# Reading an antibody interface on an AraC/XylS-type domain

## The target and its site

The target is an HTH araC/xylS-type domain-containing protein from Sphingomonas sp. T1, and its family is known for transcription regulators that bind DNA through helix-turn-helix motifs. The binder is an antibody Fv, with a heavy chain (HC) and a light chain (LC).

Target sequence: MKPLGYRGLMPLYAAIAGFALYLGIAGWRYLALPFPALDTLEHPEVRSPAVRNWQAQGEEWATRIRDNGWYRDDALTLRRLASLLATNETYVSRALNEGLGVGFSDFVNGLRCEDVAAALAADDSRPVLAIALDAGFSSKASFNRAFQRRYGRSPSAYRASRKR

Starting antibody, both chains: VH: QVQLVQSGAELKKPGASVKLSCKASGYKFVKYGRSWVKQATGQGLEWIGEIEPRYDLTYYNEKFKGRATLTADKSTSTAYMELRSLRSEDSAVYFCARSFLFFGPHIWGTGTTVTVSS VL: DIQMTQSPSSLSASVGDRVTITCKASDHIDYYVAWYQQKPGQAPRLLISGASILRTGVPSRFSGSGTGKDYTLTISSLQPEDFATYYCQQIPQAPRTFGGGTKVEIK

This is the structural model for those sequences.
């Protein structure tokens, strides 16, 4: 049988967090982290000012994501991002959507587009697709759509407008 | 406390240029973009352009392309907008505002009044 | 360029009224709309981002909705401090165009 049903049970928790706090109960009680469900959102009201300030949380996490370059990983997922931020997918999604008004894919692609635009402005001689792949785009179609949407023109037109 | 302090009022003649400043404090300057917005007296808001100071990336409203230049000085945490070949219709209040990717401008300067008269 | 057609251009209302202001985009903008309040002599104040996200410190009587091309700002019960001009802005594409504004006046 699994090692100890409940006791060591919450080994998930111990394994995940190495939580010192885990030691007493397998502290996976209700706090098996509220990230799985929307229901976690309606009760943190006691801590509302801190938790409900999704604008500040979103700005902080967005800045960390940009500064660490995590968006350059073409396989980046919301789950992986939550792990990198030491939190859960629900909170990251709320910080982006409710705090910043932007979806995960649009946010990540926006940062990738910034990288491409910077390279084009610096007269990088590599093929545009190579620059886009290095920025974290996984397909030409998704890159072209994101770049056109953000800058209102093709990558080559953007480079021409920055000539010199 | 985050603040954007804009330069003082300017009185100019047609054909002249003006360079407006927007000094940021209370946050890391390069982490956020700067948008510039025009409002003529009694009129609505008109987006001029934006600069992302990390890479000096700029993009402009085509109406102002060729006449407006956005720059940033990271060492002084100051963004600049230069508007050349001034016309009477350029008389307006010019705002700067902090932006980041898909965030609309959320922290605004107090505006700089530019008056162009012959 | 995406045009934002805002209506009405002005309206008169009494304290306690429900006020609705609309913006119609000339192209699909995927809910990335911001709403601003501006009082005379002041800079604009961001009320709503992402079409429906109420910014910190903005009273809950303000709400936003919409998708595609059609977006709405609603004030559920107008207060004396709400008499101002309101603007929408599309964010996704440069130039990041504003609507023409809606002046809300006391009746």
């Amino acid at each position: 049988m699994k090692p100890l049903g409940y006791r060591g049970l919450m080994p998930l928790y111990a394994a995940i967090a190495g939580f010192a706090l885990y030691l007493g109960i397998a502290g996976w009680r209700y706090l098996a982290l509220p990230f799985p469900a929307l229901d976690t959102l309606e009760h943190p009201e006691v801590r509302s000012p801190a938790v409900r300030n999704w604008q500040a949380q979103g700005e902080e996490w967005a800045t960390r994501i940009r500064d660490n370059g995590w968006y350059r990983d073409d396989a980046l997922t919301l789950r992986r991002l939550a792990s990198l931020l030491a939190t859960n997918e629900t909170y990251v999604s709320r910080a982006l959507n409710e705090g910043l008004g932007v979806g995960f894919s649009d946010f990540v692609n926006g940062l990738r587009c910034e990288d491409v635009a910077a390279a084009l402005a610096a007269d990088d001689s590599r093929p545009v697709l190579a620059i886009a792949l290095d920025a974290g785009f996984s397909s030409k179609a998704s890159f072209n759509r994101a770049f056109q949407r953000r800058y209102g023109r093709s990558p080559s037109a953007y480079r021409a407008s920055r000539k010199r | 406390q985050v603040q954007l302090v804009q330069s003082g009022a300017e009185l100019k003649k047609p054909g002249a240029s003006v360079k407006l400043s927007c000094k940021a404090s209370g946050y890391k300057f390069v982490k956020y973009g700067r948008s510039w917005v025009k409002q003529a007296t009694g009129q609505g808001l008109e987006w001029i352009g934006e600069i992302e100071p990390r890479y000096d990336l700029t993009y402009y409203n085509e109406k102002f392309k060729g006449r407006a230049t956005l720059t940033a000085d990271k060492s002084t945490s100051t963004a600049y907008m230069e508007l050349r070949s001034l016309r009477s219709e350029d008389s307006a209040v010019y705002f700067c505002a902090r932006s980041f990717l898909f965030f609309g401008p959320h922290i605004w300067g107090t505006g700089t009044t530019v008056t162009v008269s012959s | 360029d995406i045009q934002m057609t805002q209506s009405p251009s002005s309206l008169s209302a009494s304290v306690g009224d429900r006020v609705t202001i609309t913006c119609k985009a000339s192209d699909h903008i995927d809910y990335y709309v911001a709403w601003y309040q501006q009082k005379p002599g002041q800079a604009p104040r961001l009320l709503i981002s992402g079409a429906s996200i109420l910014r910190t410190g903005v009273p809950s009587r303000f709400s936003g909705s919409g998708t595609g091309k059609d977006y709405t700002l609603t004030i559920s019960s107008l207060q004396p401090e709400d008499f101002a001009t309101y603007y929408c802005q599309q964010i996704p594409q440069a130039p990041r165009t504003f609507g023409g504004g809606t002046k809300v006046e006391i009746k």

Residues are numbered sequentially along each chain as shown, not by an antibody scheme. Every structure here is a model, and every change in binding is judged from a structure predictor's confidence in the interface, not at the bench.

The site is mostly helical, with loops around target G101 and G152. Acidic residues (E59, D67, D106, E114) alternate with basic ones (R66, R72, R149, R150, R162), and between them lies a greasy strip that includes L100, V102, F107 and L111. Each mutant below is compared with the working design, meaning the best one so far.

## CDR-H2 and CDR-H3 over the greasy strip, and the CDR-L2 edge

The HC E52Y+L101I mutant's affinity for the target is estimated to be far lower than that of the working design, which stays as it is. In the working design, HC E52 sits near target E114, a like charge, and HC L101 lies against target F107 and L111. The mutant's model places neither new side chain reliably, so the contacts don't explain the drop. Isoleucine is as greasy as leucine and similar in size, and the two mutations are not separated.

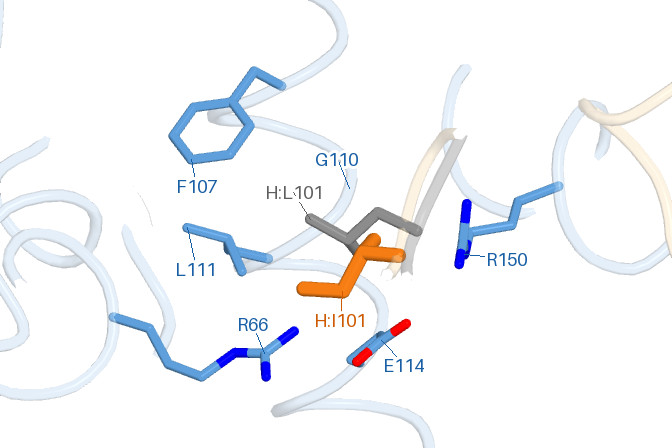
Close-up of HC L101I, old side chain gray and new one orange, with target R66, F107, G110, L111, E114 and R150 in blue. In every panel, a dashed line is a polar contact in that particular model; only those that persist from model to model count as bonds in the text.

The LC R55N mutation is predicted to hurt binding, so R55 stays. This CDR-L2 arginine lies against target Q55, and its side chain hydrogen-bonds to the backbone of target G99. Asparagine only grazes Q55 and loses the G99 bond, probably because it is too short to reach.

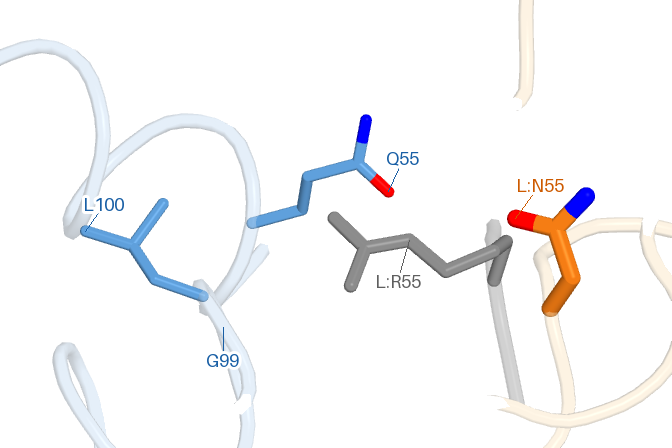
Close-up of LC R55N with target Q55, G99 and L100.

Checked in silico, HC E52L+F103L looks like an upgrade, and it becomes the working design. HC E52 is the CDR-H2 residue facing target E114; leucine now rests against that residue without a charge. HC F103, in CDR-H3, lies on target L100, while its leucine replacement makes only light contact with L100 and E59. HC E50 also gains a salt bridge with target R150. Relief of the repulsion at E114 is a plausible reason, but the pair was tested only together.

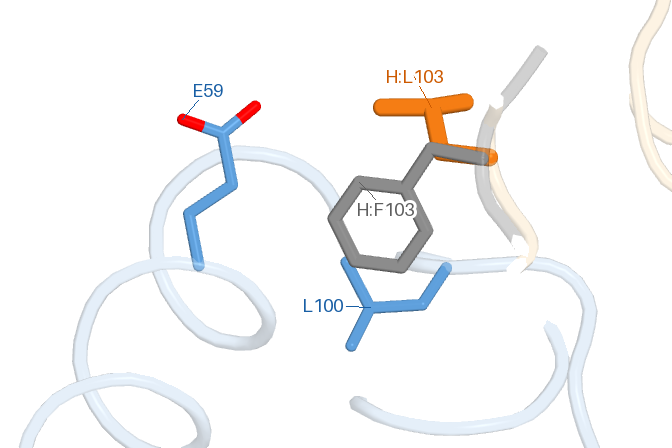
Close-up of HC F103L with target E59 and L100.

## The charged and aromatic side of CDR-H2

Probably, HC R54N+Y59G leaves the binder holding the target about as tightly as the working design, which is kept. HC R54 forms a salt bridge with target D67 and bonds to the backbone of R66, but it also sits close to the like charges of R66 and R72. HC Y59 lies against target Y151 and Y158. Both replacements lose all steady contact. Losing R54 removes repulsion as well as attraction, which may be why so little changes.

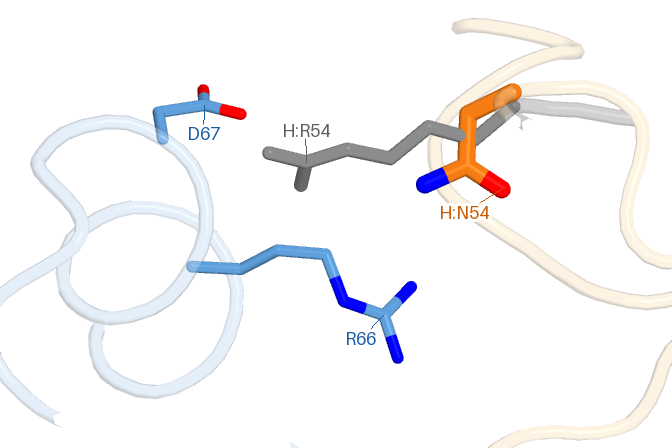
Close-up of HC R54N with target R66 and D67.

HC Y59R+R98Q may render the binder much less potent at binding the target than the working design, which carries on. HC Y59 is the same CDR-H2 tyrosine beside target Y151; as arginine it still touches Y151 but comes close to the like charge of R150. HC R98, in CDR-H3, has a salt bridge with target E59 that glutamine, being uncharged, cannot make. Both charge changes look unfavorable, and the model does not say which costs more.

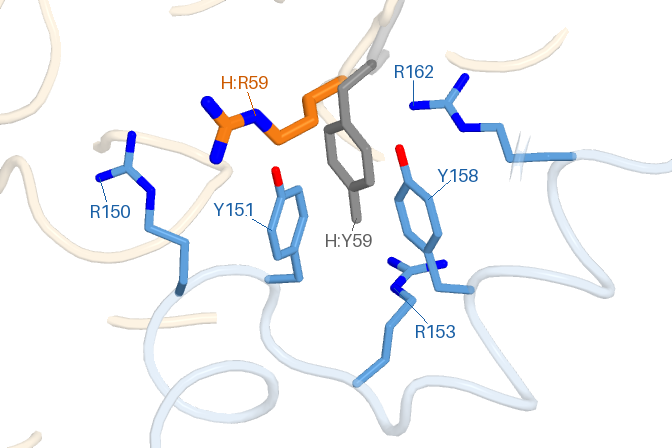
Close-up of HC Y59R with target R150, Y151, R153, Y158 and R162.

## The CDR-H3 aromatics and the light-chain edge

The HC F100S + LC T56N mutant's affinity is estimated to be lower than that of the working design, which is retained. HC F100 lies against target A62 and L100, and serine there finds no lasting partner. LC T56 bonds to target Q55; asparagine keeps a bond to Q55 through its backbone and adds one to N53. The lost greasy contact at F100 is the likelier cause, though the mutations came together.

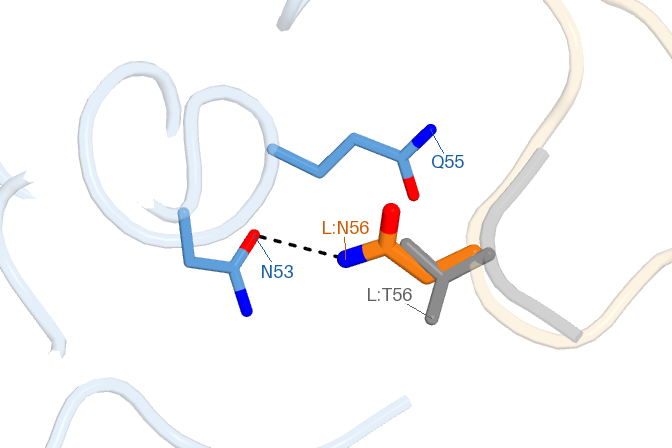
Close-up of LC T56N with target N53 and Q55.

The LC A94V mutation is predicted to help binding, and it joins the working design. This CDR-L3 residue pairs backbone to backbone with target R150, and valine keeps that pairing while adding greasy bulk. Elsewhere, HC F100 now touches target T63, but HC E50 loses its salt bridge with R150. Being a single mutation, A94V earns the credit, although the contacts don't show clearly why.

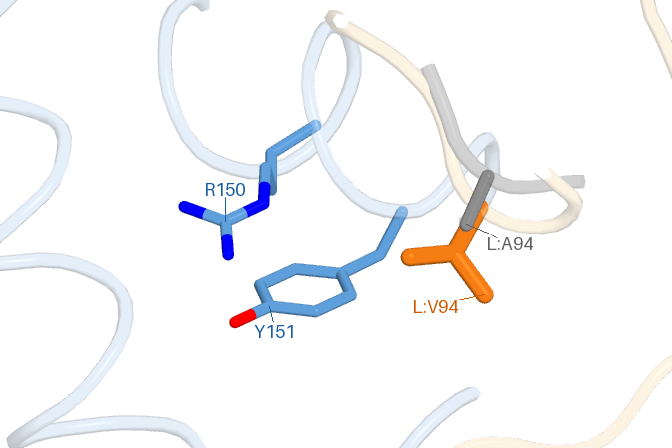
Close-up of LC A94V with target R150 and Y151.

Checked in silico, LC S49Y+R55K looks like a wash, so the working design does not change. LC S49 only brushes target L100, whereas tyrosine lies across G99, L100 and G101 and bonds to the backbone of G99. LC R55 gives up its own bond to G99 on becoming lysine, and keeps just a light touch on Q55. The new tyrosine may be making up for what the arginine did.

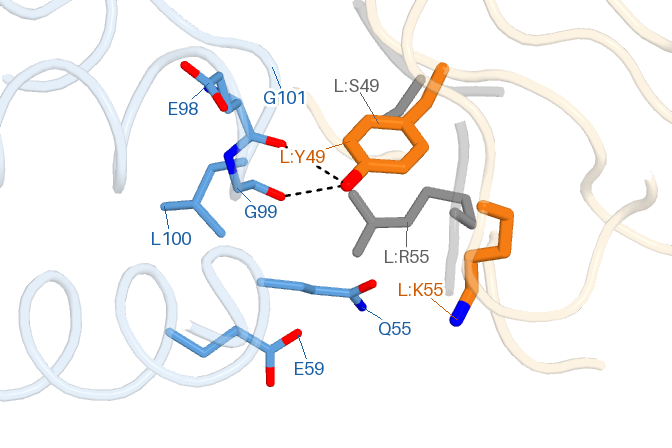
Close-up of LC S49Y+R55K with target Q55, E59, E98, G99, L100 and G101.

## LC Y32 and the CDR-H1 contacts

Probably, LC Y32F leaves the binder holding the target less tightly than the working design, which keeps its tyrosine. LC Y32 lies against target V102 and D106 and hydrogen-bonds to D106. Phenylalanine keeps the stacking, and even reaches R149, but has no hydroxyl for the bond. Neighboring LC Y31 picks up a bond to D106, apparently without making good the loss.

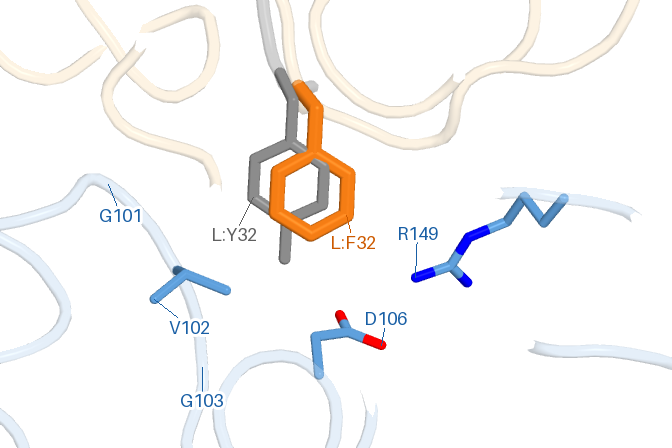
Close-up of LC Y32F with target G101, V102, G103, D106 and R149.

HC Y32L+L57A may render the binder far less potent at binding the target than the working design, which stands. HC Y32, in CDR-H1, hydrogen-bonds to target E59, and HC L57, in CDR-H2, lies against A117 and A118. The model gives no trustworthy placement for either replacement. Leucine's side chain cannot hydrogen-bond and alanine offers less greasy surface, so both losses may contribute.

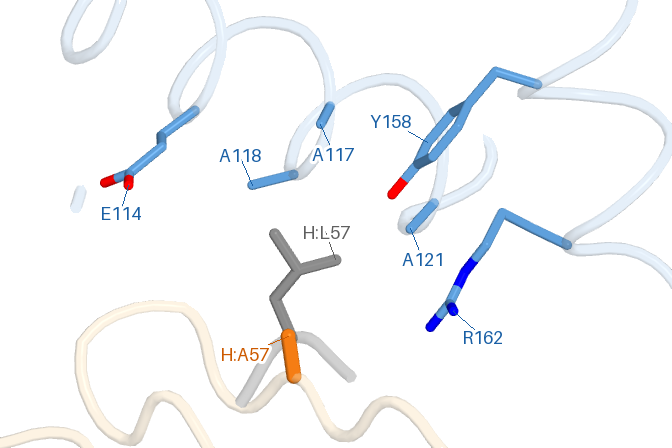
Close-up of HC L57A with target E114, A117, A118, A121, Y158 and R162.

The HC K31S mutant's affinity is estimated to be close to that of the working design, which is left alone. HC K31 forms a salt bridge with target D67, touches T63 and bonds to R66 through its backbone. Serine keeps the backbone bond and makes a hydrogen bond to D67, while HC K28 forms a salt bridge with D67. That substitution of one lysine for another probably softens the change.

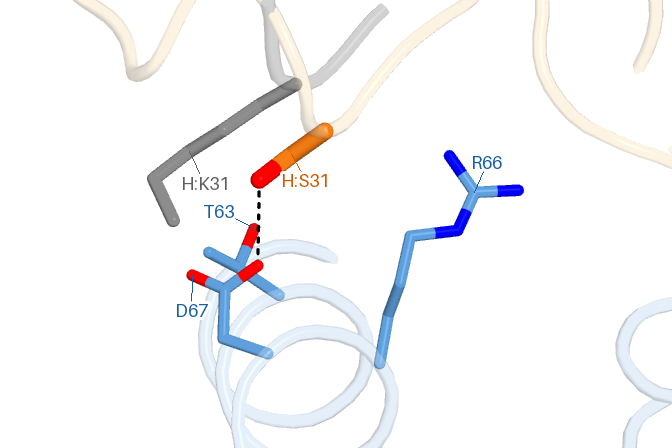
Close-up of HC K31S with target T63, R66 and D67.

## Light-chain loops beside the target's arginines

The LC Y32W+L54K mutation is predicted to hurt binding badly, and the working design is unchanged. LC Y32 is the tyrosine bonded to target D106; tryptophan still lies against V102 and D106, and touches R149, but loses that bond. LC L54 bonds to target Q55 through its backbone, and lysine does the same. The missing bond at D106 is one likely cause; the share due to L54K is unknown.

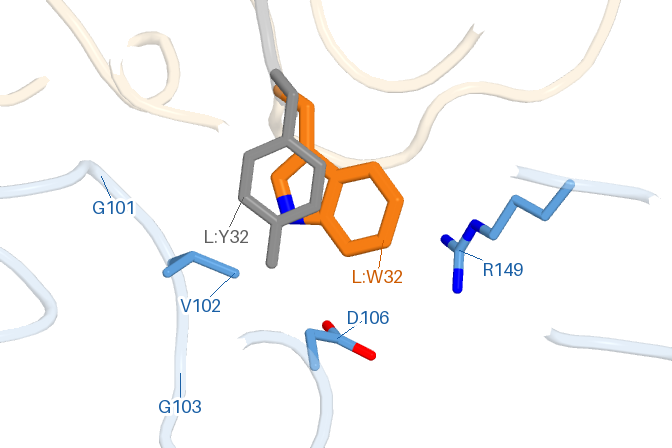
Close-up of LC Y32W with target G101, V102, G103, D106 and R149.

Checked in silico, LC Y32F+Q93R looks like a severe downgrade, so the working design holds. Phenylalanine again loses the bond to target D106. LC Q93 bonds to the backbone of R149 and lies against G152; arginine keeps both contacts and adds R150. Y32F alone, in the same working design, costs less, so Q93R probably adds harm, plausibly by bringing positive charge to a basic patch.

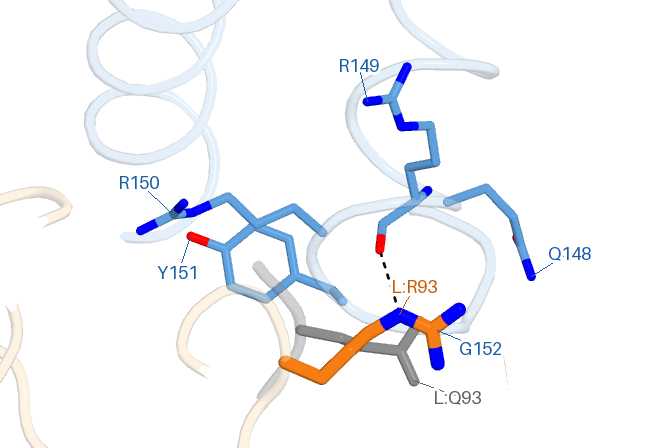
Close-up of LC Q93R with target Q148, R149, R150, Y151 and G152.

Probably, LC I53Y+P92L leaves the binder holding the target more tightly than the previous working design, and it is carried forward. LC I53 touches target E98, and tyrosine covers both N97 and E98. LC P92 only skims R149 and R150; leucine lies against R149 and bonds to R150 through its backbone. HC L103 also settles onto L100. The broader contact at both positions fits the gain, but neither mutation is isolated.

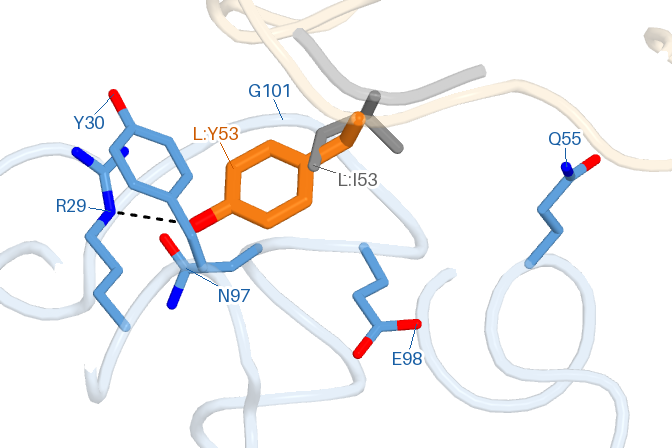
Close-up of LC I53Y with target R29, Y30, Q55, N97, E98 and G101.

This last mutant is the overall best, predicted to bind far better than the starting antibody. It carries HC E52L and F103L, and LC I53Y, P92L and A94V.

Final design, both chains: VH: QVQLVQSGAELKKPGASVKLSCKASGYKFVKYGRSWVKQATGQGLEWIGEILPRYDLTYYNEKFKGRATLTADKSTSTAYMELRSLRSEDSAVYFCARSFLFLGPHIWGTGTTVTVSS VL: DIQMTQSPSSLSASVGDRVTITCKASDHIDYYVAWYQQKPGQAPRLLISGASYLRTGVPSRFSGSGTGKDYTLTISSLQPEDFATYYCQQILQVPRTFGGGTKVEIK

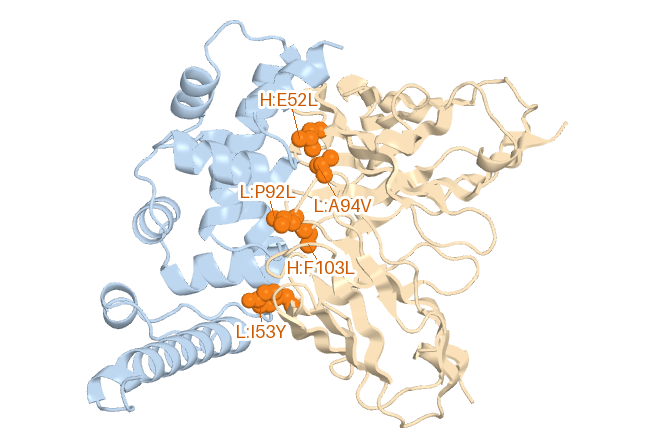
The whole final complex, target pale blue and binder pale orange, with the side chains that differ from the start as orange spheres.

## What this target wants from a binder

The predictions favor a greasy center. HC L101 and F102 lie along the strip of target L100, V102, F107 and L111, with HC F100 beside them; a small polar residue at 100 looks costly, though it was tried only alongside another mutation. HC L57 covers A117 and A118 and seems worth keeping at full size, with the same doubt. Facing target E114, an uncharged leucine at HC 52 looks better than glutamate, but tyrosine appeared only in a failing pair.

Around that center, polar groups need exact partners. LC Y32 is the clearest case: it wants both its ring and its hydroxyl, for target D106. HC Y32 and R98 both engage target E59, and the pairs that altered them fared badly. LC R55 needs its reach to G99, unless a tyrosine at LC 49 supplies that contact. HC K31 and R54, near D67, look more forgiving.

Near target R149 and R150, the predictions favor neutral side chains: valine at LC 94, glutamine at LC 93 and probably leucine at LC 92. Added positive charge is the thing to avoid there, as the arginines tried at LC 93 and HC 59 suggest. At the far edge, a broad aromatic at LC 53 probably suits N97 and E98.